Engineer: The target is bis(5'-nucleosyl)-tetraphosphatase [asymmetrical] from Clostridium: MDFEKSCGAVIYRMIDGNLEFLTISHRNDGHWGFPKGHMEENECEEETAVREVSEETGLLVTIINGFRESVDYLIKQETRKEVVYFLAQVQSQIVHIQVEEVADYKWSSFQQTKQLLSYKSSKEVLEKACQFIVETVKKSNEKK

The starting minibinder is: SEFERRGGKLNRSERNIMLSLILNLQSFLRRRGYNPQIVNAFIDRMLDIVDAYSLTPEEQEAAEAEAAAQ

Analyst: All structures and outcomes here are computed rather than measured, reflecting how a structure prediction model rates each variant's interface.

Engineer: With the starting binder as the reference, how do Asn24Ser and Asp48Glu fare together?

Analyst: Asn24 in helix 2 and Asp48 in helix 3 have no assignable partners, because the reference has no reliable placement on the target. The candidate scores below it. Its placement is also uncertain, so contacts cannot explain the drop.

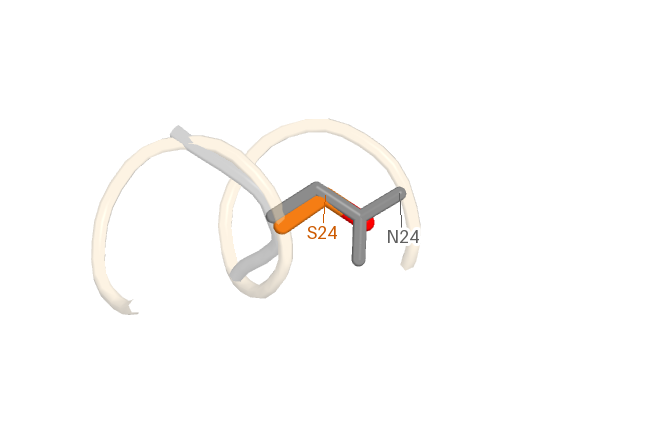
Asn24Ser is shown with the old binder laid onto the new pose, the old side chain gray and the new orange, while target residues, otherwise blue, are too distant to appear. Throughout, dashed lines are the polar contacts of just the one model drawn; the text counts only contacts that most of the models share.

Engineer: What about Arg31Gln?

Analyst: Arg31, in helix 2, likewise has no dependable contacts. The candidate scores about level with the reference and is not kept. Gln31 rests against target Asp16, without evident benefit.

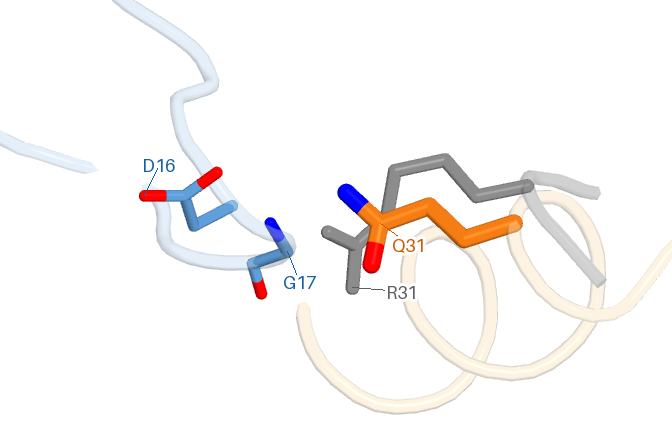
Arg31Gln is shown with target Asp16 and Gly17.

Engineer: And Ser20Met with Arg30Phe?

Analyst: Both sit in helix 2, with partners unknown. This pair scores below the reference. Two added hydrophobic side chains leave the docking unresolved, and neither can be singled out.

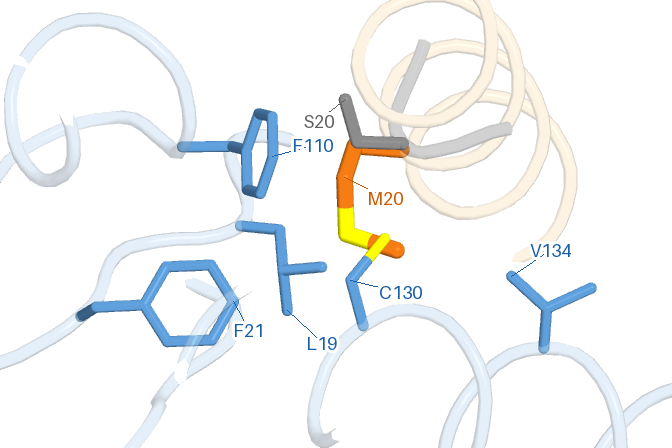
Ser20Met appears among target Leu19, Phe21, Phe110, Cys130 and Val134.

Engineer: How do Ile17Val and Asn24Thr do?

Analyst: Neither original helix 2 residue can be placed against the target, and the result falls below the reference. Both replacements are beta-branched, which may strain a helix, but there is no trustworthy interface to inspect.

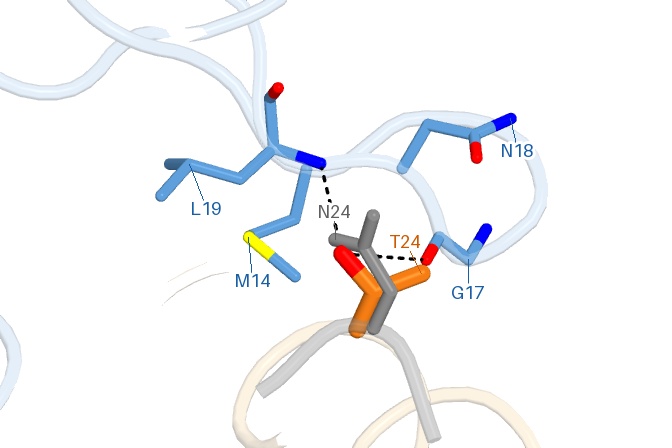
Asn24Thr appears with target Met14, Gly17, Asn18 and Leu19.

Engineer: What happens with Leu23Trp and Leu47Thr?

Analyst: These leucines, in helices 2 and 3, have no established partners. The candidate scores below the reference. One side chain grows and the other becomes small and polar, but the uncertain pose leaves the cause open.

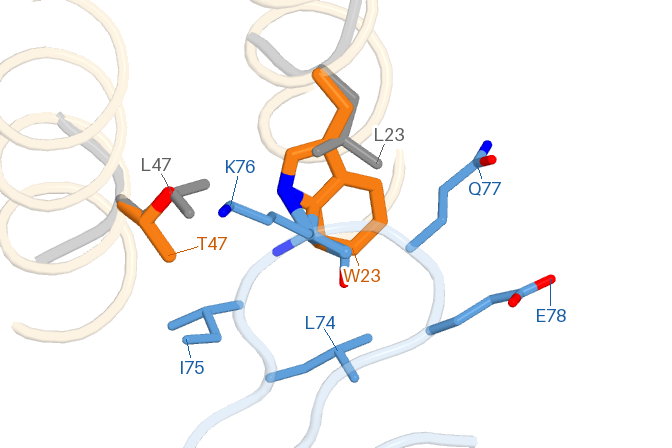
Leu23Trp and Leu47Thr are shown with target Leu74 through Glu78, the old binder laid onto the new pose.

Engineer: And Leu19Gln?

Analyst: The binder's Leu19, in helix 2, has no defined contacts either. Glutamine scores below it, again with no settled docking to explain why.

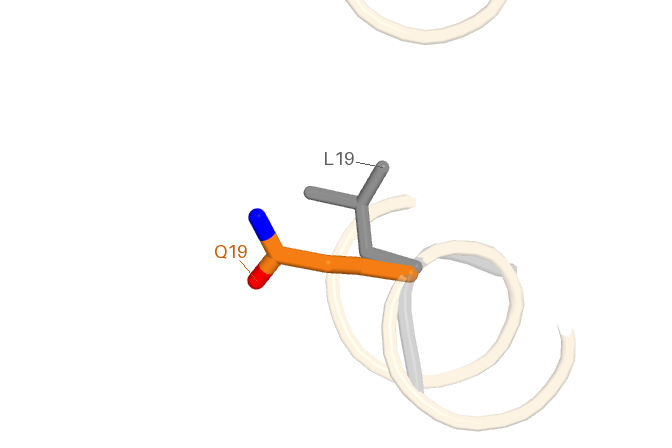
Leu19Gln is shown with the old binder laid onto the new pose and no target residue near enough to draw.

Engineer: What does Asp44Asn do?

Analyst: Asp44 sits in helix 3, without a reliable partner. This candidate scores far above the reference and replaces it. Asn44 packs against target Lys138 and Asn141, hydrogen bonding to the former's backbone and to the latter. An amide can donate a hydrogen bond to a backbone carbonyl where a carboxylate cannot, which probably helps anchor the helix.

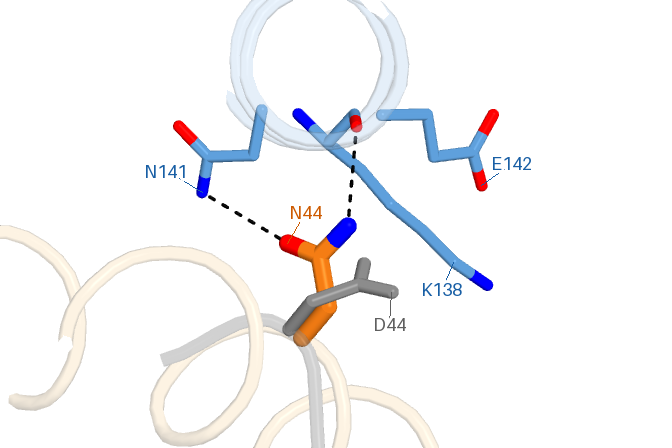
Asp44Asn is shown with target Lys138, Asn141 and Glu142.

Engineer: On that background, how does Asn24Ser do alone?

Analyst: Asn24 lies against target Gly17 and Asn18 and hydrogen bonds to the backbone of target Leu19. Serine scores below the reference. It bonds to the backbone of target Gly17 instead and loses the packing, suggesting it is too short to do both jobs.

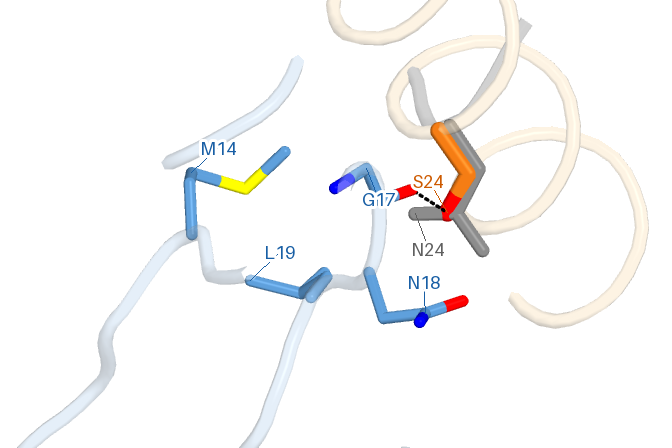
Asn24Ser appears with target Met14, Gly17, Asn18 and Leu19.

Engineer: What about Arg12Lys?

Analyst: Arg12, in helix 2, only grazes target Glu127. The score is essentially unchanged, so arginine stays. Lys12 forms a salt bridge with target Glu124 and leans on Glu127, so either positive side chain seems acceptable beside this acidic patch.

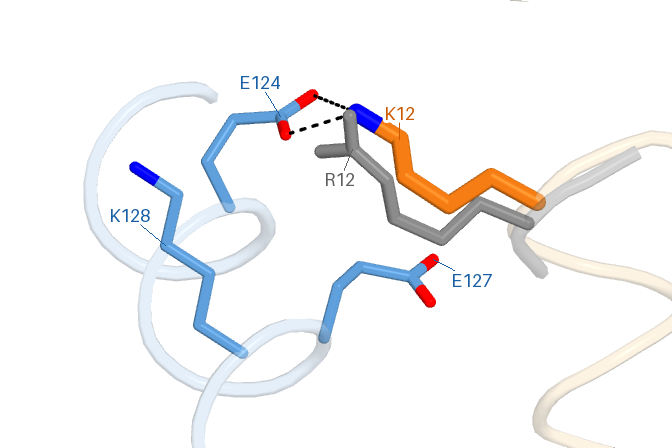
Arg12Lys is shown with target Glu124, Glu127 and Lys128.

Engineer: And Asn16Leu?

Analyst: Asn16, in helix 2, touches target Phe110 and Cys130 and hydrogen bonds with Glu127, including its backbone. The candidate scores far above the reference and takes its place. Leu16 nestles among target Phe110, Glu127, Cys130 and Gln131, while binder Arg15 gains a hydrogen bond to Gln131. Covering this largely nonpolar patch is probably worth more than the lost hydrogen bonds.

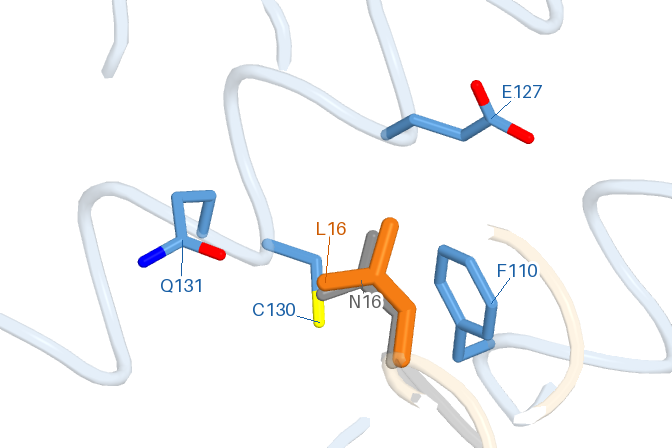
Asn16Leu appears among target Phe110, Glu127, Cys130 and Gln131.

Engineer: How do Leu19Ala and Ser27Asp fare together?

Analyst: Along helix 2, Leu19 touches target Val134 and Ser27 touches target Gly17. The pair scores above the reference, and both changes carry forward. Ala19 still meets Val134. Asp27 packs against target Met14 and Gly17 and hydrogen bonds to the Gly17 backbone, while binder Arg12 gains a salt bridge with target Glu127. A better grip on the loop may contribute, but neither change is isolated.

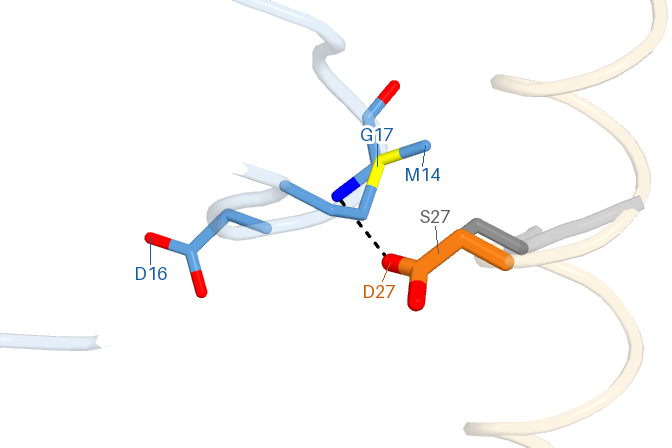
Ser27Asp is shown with target Met14, Asp16 and Gly17.

Engineer: What about Arg30Ala with Asn44Asp?

Analyst: Arg30 hydrogen bonds to target Asn141, and Asn44 engages both that residue and target Lys138. The result is below the reference. Ala30 makes no lasting contact, and Asp44 keeps Asn141 but loses Lys138. That fits the earlier preference for an amide at position 44, though removing arginine may also matter.

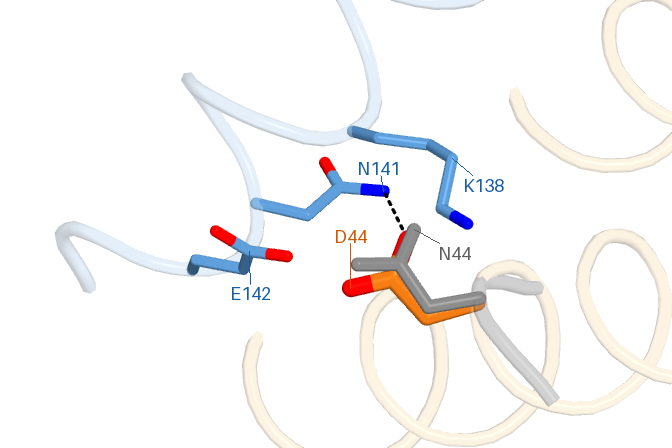
Asn44Asp appears with target Lys138, Asn141 and Glu142.

Engineer: And Ser20Asn with Asp27Leu?

Analyst: Ser20 brushes target Leu19, Phe110 and Cys130, while Asp27 holds target Met14 and Gly17. This candidate scores below the reference. Asn20 meets target Phe110, and Leu27 lies against target Met14, Gly17 and Asn18 without the backbone hydrogen bond. Binder Arg12 also loses its salt bridge, and Arg30 its hydrogen bond. These polar losses may outweigh the added packing, though either change could be responsible.

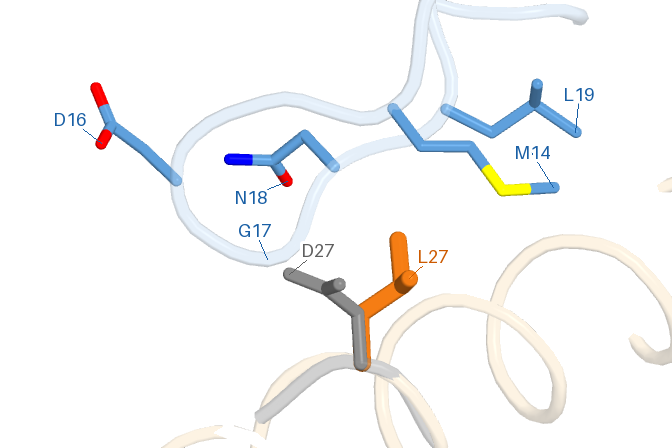
Asp27Leu is shown with target Met14 and Asp16 through Leu19.

Engineer: How does Asp48Glu do alone?

Analyst: Asp48 forms a salt bridge with target Lys138. Glutamate scores about even with the reference and is not adopted. Glu48 has no persistent target contact, but binder Asp51 takes over the bridge, which may compensate.

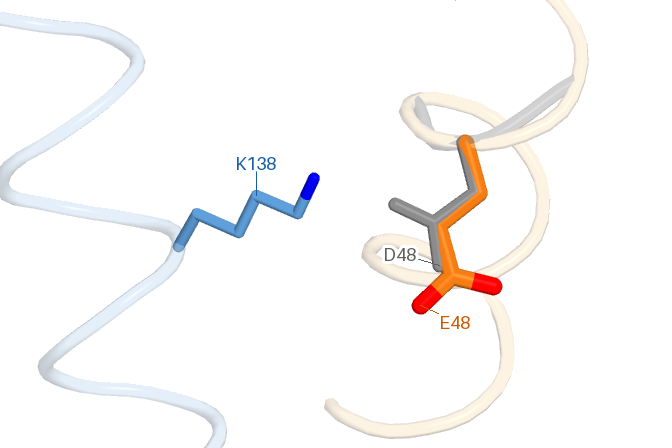
Asp48Glu appears with target Lys138.

Engineer: What about Leu47Phe?

Analyst: Leu47 rests against target Val134 and Lys138. The score holds roughly steady, so leucine stays. Phe47 keeps the same partners while binder Ala19 loses touch with Val134, so the extra bulk seems only to redistribute the packing.

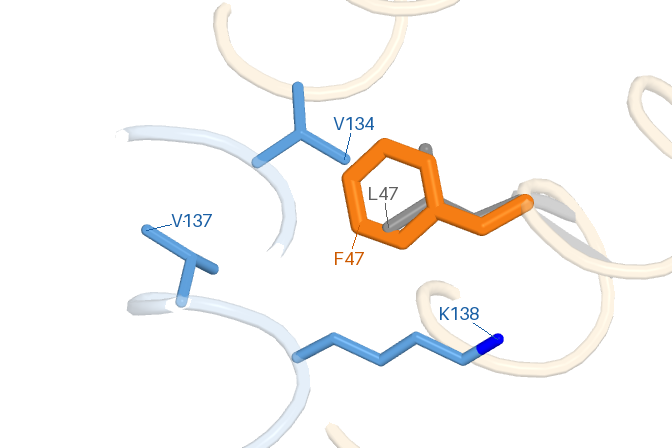
Leu47Phe is shown with target Val134, Val137 and Lys138.

Engineer: And Asp48Asn?

Analyst: Asp48 again starts with its salt bridge to target Lys138. The candidate scores on a par with the reference, which stays. Asn48 hydrogen bonds to that lysine and binder Asp51 supplies the bridge, suggesting the charge at position 48 is dispensable.

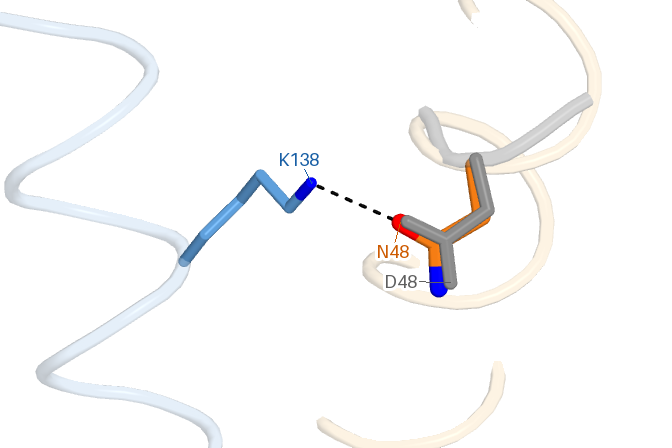
Asp48Asn appears with target Lys138.

Engineer: Which design is best overall?

Analyst: The one carrying Asn16Leu, Leu19Ala, Ser27Asp and Asp44Asn, which scores far above the start and has a confidently predicted interface: SEFERRGGKLNRSERLIMASLILNLQDFLRRRGYNPQIVNAFINRMLDIVDAYSLTPEEQEAAEAEAAAQ

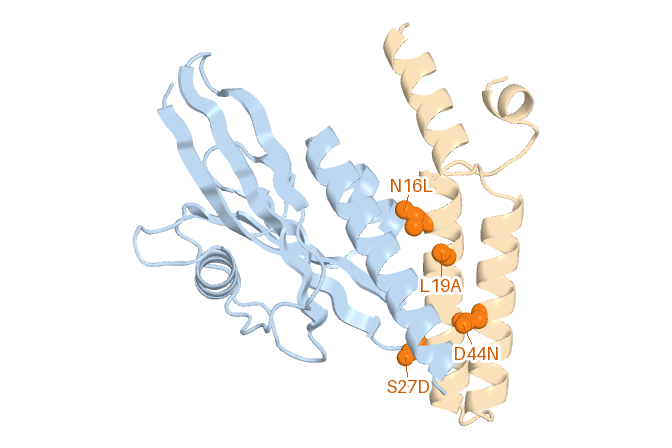
The whole complex is shown with the target pale blue, the binder pale orange and side chains that differ from the start as orange spheres.

Engineer: What does this target want from a binder?

Analyst: The predictions most clearly favor a hydrophobic leucine at binder position 16, against target Phe110 and Cys130, and a hydrogen-donating amide at 44, beside target Lys138 and Asn141. Around the target's Gly17 loop, they favor polar side chains that reach the backbone: Asn24 and, with less certainty, Asp27 alongside Ala19.

Binder Ile17 adds nonpolar packing against target Phe110, as Leu23 and Leu47 do against target Val134, and Arg30 bonds to target Asn141, though none is individually shown to be essential. Binder positions 12, 47 and 48 tolerate similar side chains without predicted gain.

The predictions argue against asparagine at 16, aspartate at 44 and serine at 24, and against pairing Asn20 with Leu27, which trades polar links for packing.